# A nanobody against an anti-sigma factor antagonist

This site on an Actinomycetes anti-sigma factor antagonist poses a mixed chemical problem. Its helices expose hydrophobic side chains, while nearby loops carry acidic groups that are costly to strip of water. The binder, a nanobody, has to accommodate both.

Target sequence: MTAIENADRPGRLSFAHHVVDGIRVVTMRGEIDHDVKDLFEEALLTGGDGAPPPRIVVDLGGVTFMDSSGINVLVAAHRRVSGERGWLRIAAAQESVLRVLQLVGVDTFIPCHPAIEQALSG

Starting nanobody: EVQLVESGGGLVQPGRSLTLSCAASGFTVSDAIMTWYRQAPGKQRELVAFIVGGYTFYADSVKGRFTISRDNAKNSIYLQMNSLRPEDTALYYCAALLRRPYGSSYTYLYWGQGTQVTVSS

Backbone model:
Amino acid sequence: MTAIENADRPGRLSFAHHVVDGIRVVTMRGEIDHDVKDLFEEALLTGGDGAPPPRIVVDLGGVTFMDSSGINVLVAAHRRVSGERGWLRIAAAQESVLRVLQLVGVDTFIPCHPAIEQALSG
Amino acid sequence: EVQLVESGGGLVQPGRSLTLSCAASGFTVSDAIMTWYRQAPGKQRELVAFIVGGYTFYADSVKGRFTISRDNAKNSIYLQMNSLRPEDTALYYCAALLRRPYGSSYTYLYWGQGTQVTVSS
Repeated sequence: MTAIENADRPGRLSFAHHVVDGIRVVTMRGEIDHDVKDLFEEALLTGGDGAPPPRIVVDLGGVTFMDSSGINVLVAAHRRVSGERGWLRIAAAQESVLRVLQLVGVDTFIPCHPAIEQALSG
Repeated sequence: EVQLVESGGGLVQPGRSLTLSCAASGFTVSDAIMTWYRQAPGKQRELVAFIVGGYTFYADSVKGRFTISRDNAKNSIYLQMNSLRPEDTALYYCAALLRRPYGSSYTYLYWGQGTQVTVSS
């Protein structure tokens, strides 16, 4: 008996990144919960080889869900990047995710922009 | 069943201190984002402080005067409020954002009933 309902694998988080004018844009896709907490943290904090202060845009446009685990990672990453005199900004969060960020109050200290272009310009 | 029960509110004079408590049941406070909010009459509810993992955050209006803490053994959080001002008068709510229950498409924020803090001469 073959289990075929898992062919797509459950809402795994995937990411890619690129650099625009020294700013690392991390584009996320999937769902962010406890199962992917470490991967999400790695995606945000790994790949910065630069001597310059880290400047990160987290593109949440492909993220369909986020719970307390994901917010924990965002807060920790923000603290670390800020401690290194950089910044972390959120872009394109979908309505459901943006609502959670707003309800917790994360948007009061991590800027949330509707599009990557706005997050890049500050 | 998730429950949050605030206590410790009251009437105090400006410049005095007050400690709010929030006892949680139905989940473990260390696994959640625990938050204090307040709502003054005629105003929107605003974030006061939150604690998640080893990190705390405070609204600018209370930074340096208020301290959030967590006691895992009592499954509770506290808000120590020092140097109280009349503008701190509000209904104070404890809230919890939990991990997703498996299979859920929704994020849940649970609220207590609130405890009134009144700072007045």

All structures and effects here are computational predictions judged at the interface, not measurements. Numbering is sequential along each chain, with no antibody scheme.

Initially, the binder's CDR2 lies against the target helix bearing N72 and V75, CDR1 meets target S68 and V104, and CDR3 reaches target E31, D33 and F65. Each round edits the running best.

## CDR3 and the target's loops

Round 1 puts T107P in the binder, likely making it a better binder than the start. Binder T107 touches target F65 and V100 and hydrogen-bonds to the target M66 backbone, whereas proline has no lasting contact. The contacts do not explain the gain, though proline may stiffen CDR3 in a useful shape. T107P carries forward.

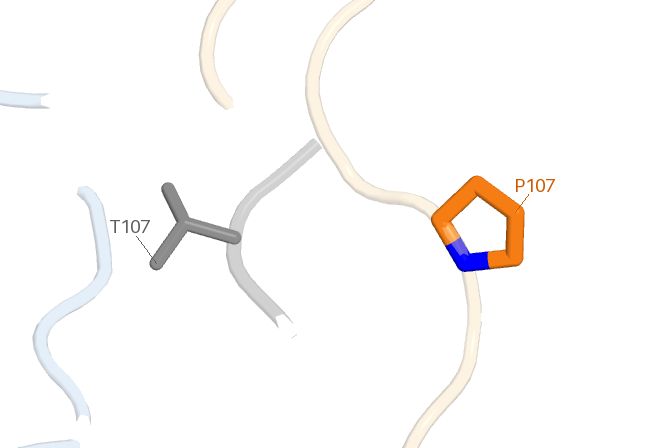
T107P is shown with the old binder overlaid on the new pose, old side chain gray and new orange; target residues, elsewhere blue, are too distant to appear. In every panel, a dashed line is a polar contact in that particular model; the description keeps to bonds found in a majority of the models.

Where L97R+R99A+R100V is made in round 2, predicted affinity falls steeply. Beforehand, binder L97 rests on target S68, V100 and V104, binder R99 hydrogen-bonds to target H34, and binder R100 forms a salt bridge with target E31. The variant cannot be placed reliably, so its contacts are unknown. Burying a charge and removing an ion pair are both plausible costs.

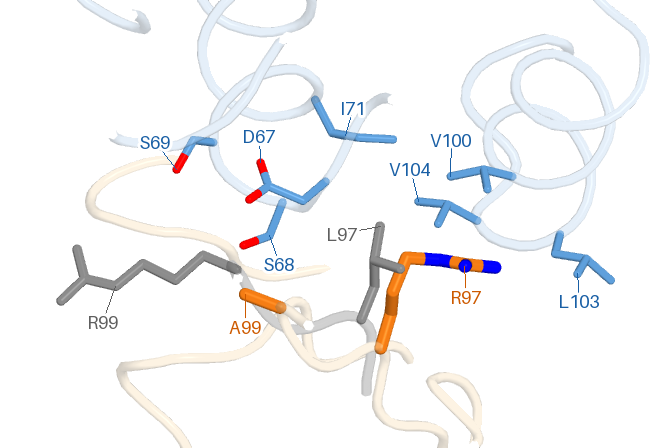
L97R and R99A appear with target residues including S68, I71, V100 and V104.

Binding-wise, round 3's T35I+L98F+Y102E variant is predicted to be badly impaired. Binder I35 gains packing against target V104, and binder F98 retains a backbone hydrogen bond to target S68. Binder E102 loses the tyrosine's contacts with target E31 and D33, perhaps through repulsion between acids, although the blame cannot be assigned to one edit.

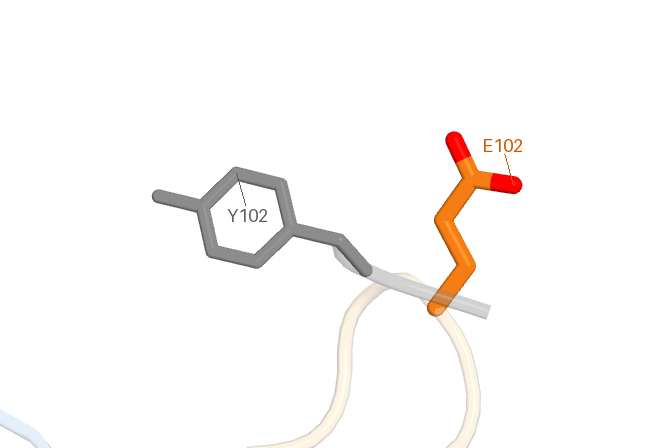
Y102E is shown with the old binder overlaid on the new pose and no target residue in range.

With R99K+R100K+Y102R in round 4, the binder is expected to bind less tightly. Binder K100 keeps the salt bridge to target E31, but binder K99 lets go of target H34, and binder R102 has no stable partner. Positive charge alone seems insufficient at this acidic edge. The running best still carries only T107P.

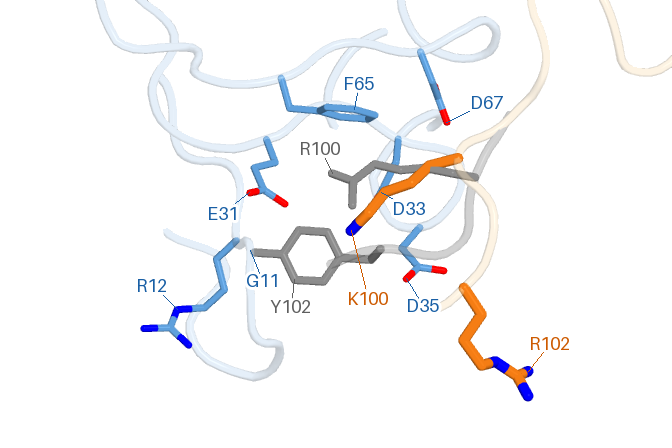
R100K and Y102R appear with target residues including E31, D33, F65 and D67.

## The helical face and its rim

Round 5 puts I33T in CDR1, likely giving a better binder than the running best. Isoleucine lies against target S68, I71 and V104. Threonine keeps the contact with target V104 and adds hydrogen bonding to target S68. Its methyl and hydroxyl groups plausibly suit this border between nonpolar and polar surface. I33T carries forward.

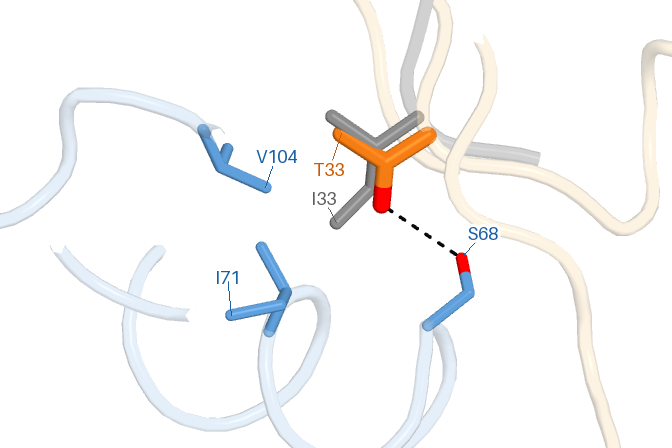
I33T appears with target S68, I71 and V104.

Where F57L is made in round 6, modelled affinity is preserved. Either side chain at this CDR2 position leans on target F109, suggesting that the contact does not require an aromatic ring. The edit is not kept.

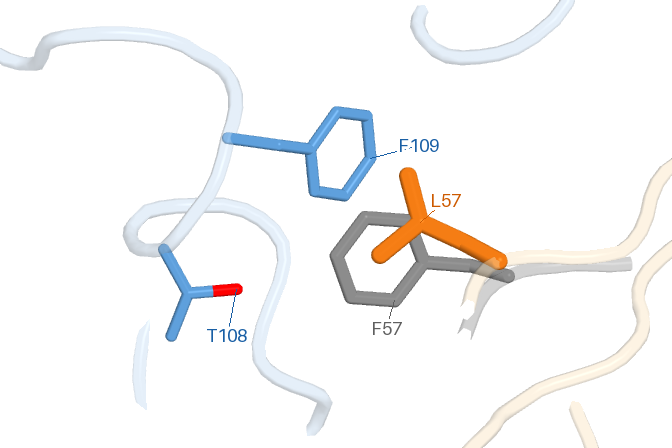
F57L appears with target T108 and F109.

In predicted binding, round 7's P101S variant is essentially unchanged. The CDR3 proline only grazes target D33, and serine makes no persistent contact. Binder R100 gains salt bridges to target E31 and D33 as binder Y102 leaves them, possibly an even trade. The running best stands.

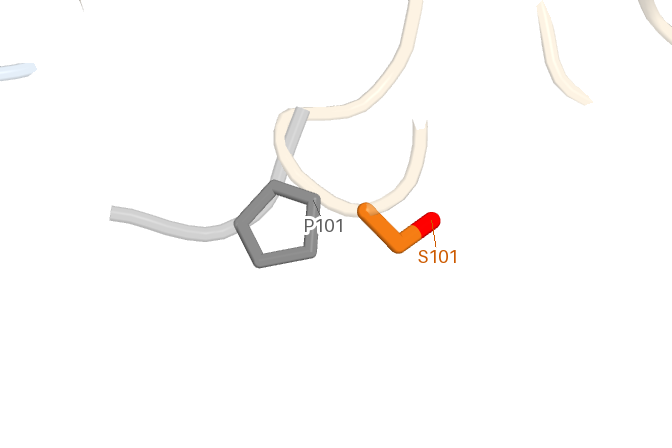
P101S is shown with the old binder overlaid on the new pose and no target residue nearby.

With A32D+Y55W+Y108L in round 8, the binder is expected to bind less tightly. Binder position 32 still just brushes target S68, and binder W55 covers target V75, A76 and R79 as tyrosine does. Binder L108 keeps target F65 but loses target D67 and the hydrogen bond to the target M66 backbone. That loss, the added charge or the larger ring could contribute, and none of the edits is kept.

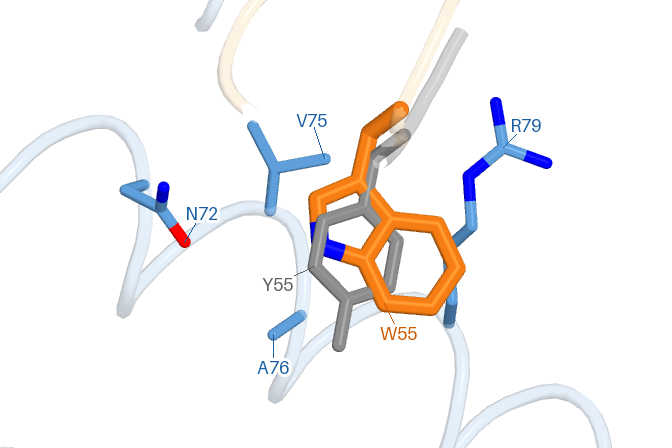
Y55W appears with target N72, V75, A76 and R79.

## Around the target's F65 to S68 stretch

Round 9 puts Y108P in CDR3, likely leaving the binder on par with the running best. Proline gives up the tyrosine's contacts with target F65, M66 and D67, while binder R100 gains contacts with target E31, D33 and D67. The tyrosine therefore looks replaceable, which weakens the case for blaming its lost contacts in round 8. The edit is set aside.

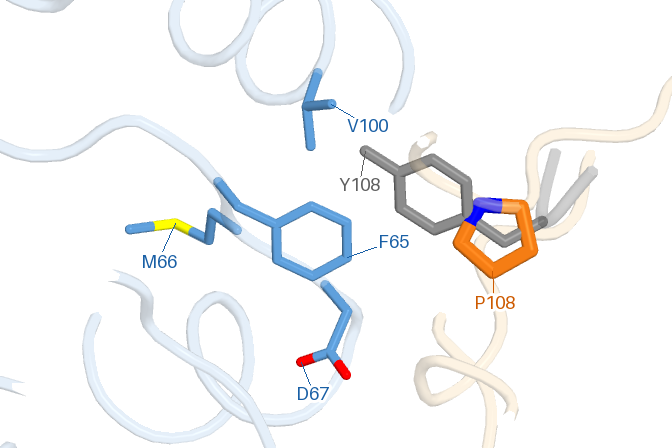
Y108P appears with target F65, M66, D67 and V100.

Where V29F+T33V+Y102S is made in round 10, computed affinity drops. Binder position 29 stays off the target, and binder S102 loses the tyrosine's hold on target E31 and D33. Binder V33 touches target S68, I71 and V104 but lacks threonine's hydrogen bonding. This fits a useful role for that hydroxyl, without isolating it.

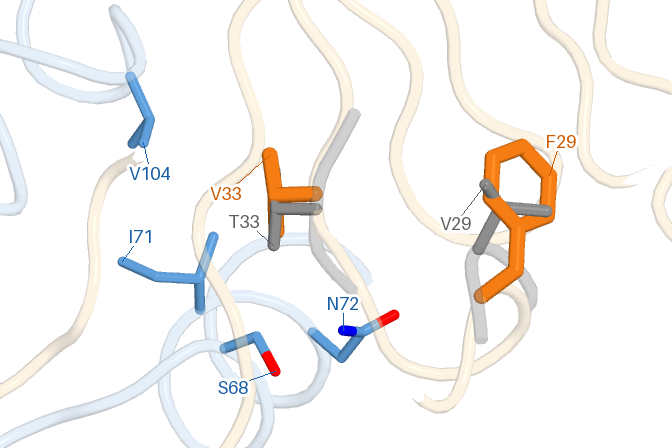
T33V and V29F appear with target S68, I71, N72 and V104.

Binding-wise, round 11's R100H variant is predicted to be severely impaired. In the running best, binder R100 lies on target F65 and makes a backbone hydrogen bond to target D67. Histidine holds neither, and binder L97 loses packing against target D67 and S68. Shorter and mostly neutral, histidine probably cannot match arginine's reach or complement the nearby acids.

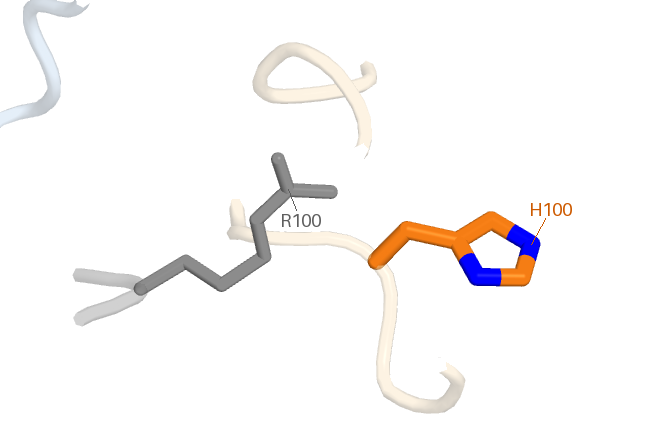
R100H is shown with the old binder overlaid on the new pose and no target residue close enough to draw.

With D31H+V52T+R99H in round 12, the binder is expected to bind less tightly. Binder H31 keeps a backbone hydrogen bond to target S68, and binder H99 still meets target H34. However, binder T52 loses target N72, and the unedited binder T33 loses its hydrogen bonding to target S68. Either loss may matter.

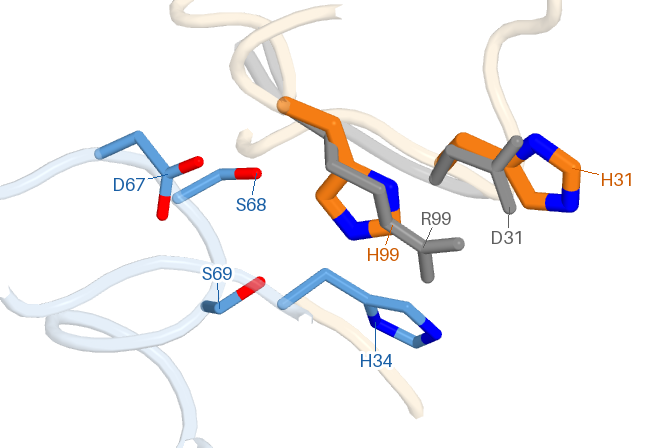
R99H and D31H appear with target H34, D67, S68 and S69.

Round 13 puts Y102K in the binder, with binding likely matching the running best. Lysine drops the tyrosine's contacts with target E31 and D33, and binder R100 pairs with those acids instead. Losing this tyrosine is thus unlikely by itself to explain rounds 3, 4 and 10. The running best remains I33T+T107P.

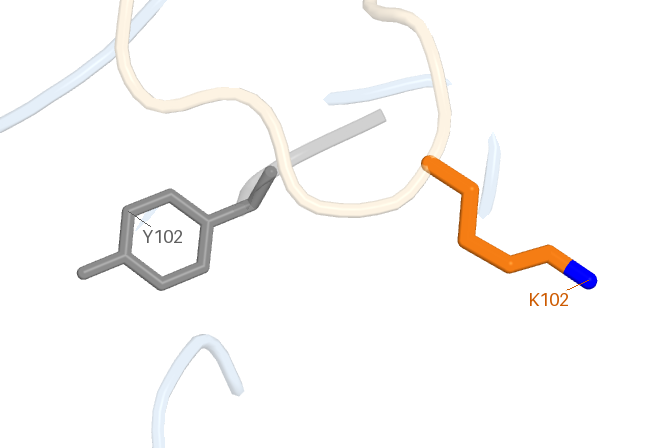
Y102K is shown with the old binder overlaid on the new pose and no target residue in range.

## The hydrophobic patch and its borders

Where T35M+F57H+P101S is made in round 14, predicted affinity climbs. In CDR1, M35 settles against target V104, which threonine scarcely reaches. Binder H57 keeps target F109, binder S101 has no steady partner, and binder R100 gains salt bridges to target E31 and D33. Flexible methionine may fill space better than the branched isoleucine of round 3, but neither is tested alone. All three edits carry forward.

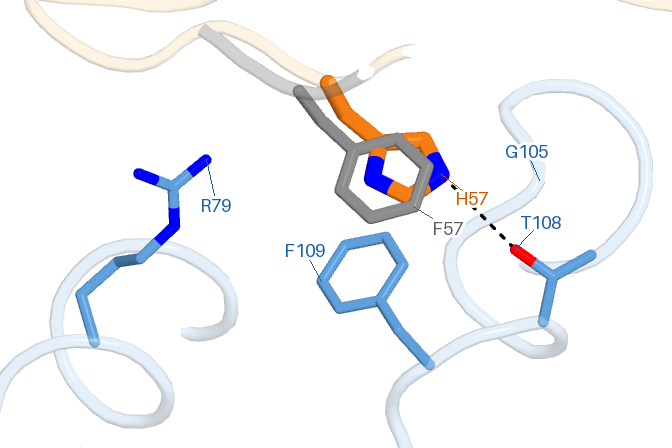
F57H appears with target R79, G105, T108 and F109.

With L98F in round 15, the binder is expected to bind less tightly. The CDR3 leucine only skims target D67 and S68. Phenylalanine gains a backbone-to-backbone hydrogen bond with target S68, but binder L97 loses its packing there and binder V52 leaves target V75. The bulkier ring may disturb the fit, which could also contribute in round 3.

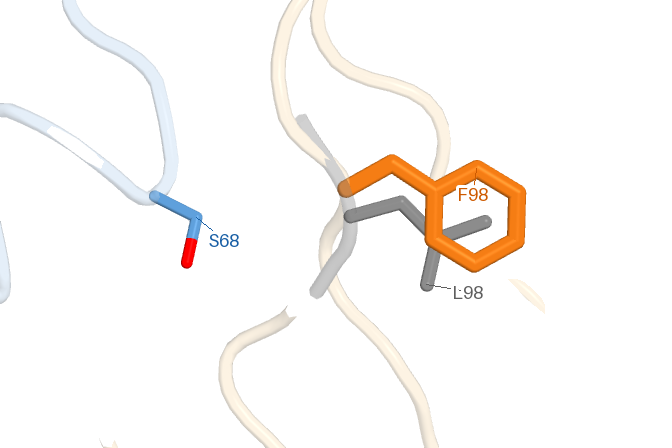
L98F appears with target S68.

## The whole interface

The overall best design carries I33T+T35M+F57H+P101S+T107P. Its interface is modelled with confidence, and it is predicted to bind far better than the start.

Final nanobody: EVQLVESGGGLVQPGRSLTLSCAASGFTVSDATMMWYRQAPGKQRELVAFIVGGYTHYADSVKGRFTISRDNAKNSIYLQMNSLRPEDTALYYCAALLRRSYGSSYPYLYWGQGTQVTVSS

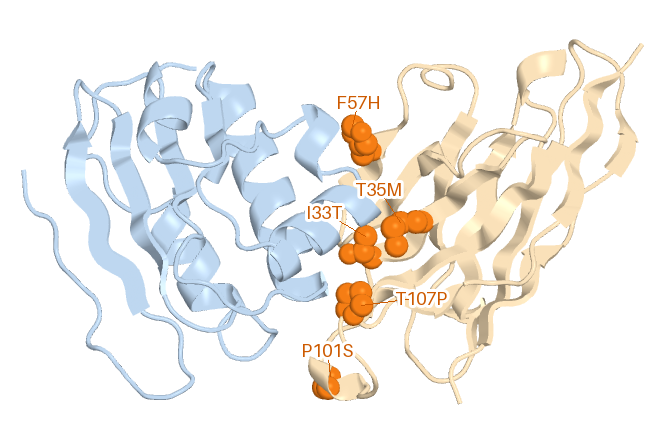
The final complex shows the target in pale blue, the binder in pale orange and side chains that differ from the start as orange spheres.

The predictions favor hydrophobic cover for the helical face. Binder M35, F50 and L97 lie over the patch formed by target V75, V100, V104 and F109, while binder V52 and Y55 follow the target helix from N72 to R79. These roles rest on modelled contacts and combined edits. Single edits support a small hydroxyl-bearing side chain at binder position 33, beside target S68, and proline at binder position 107. At the acidic edge, they strongly favor arginine over histidine at binder position 100.

Binder positions 57, 101, 102 and 108 each tolerate a substitution, so a visible contact is not always a necessary one. The predictions disfavor phenylalanine at binder position 98. Less certainly, since the evidence comes from combined edits, they also argue against a charge at binder position 97 or an acid at binder position 102, near target E31 and D33.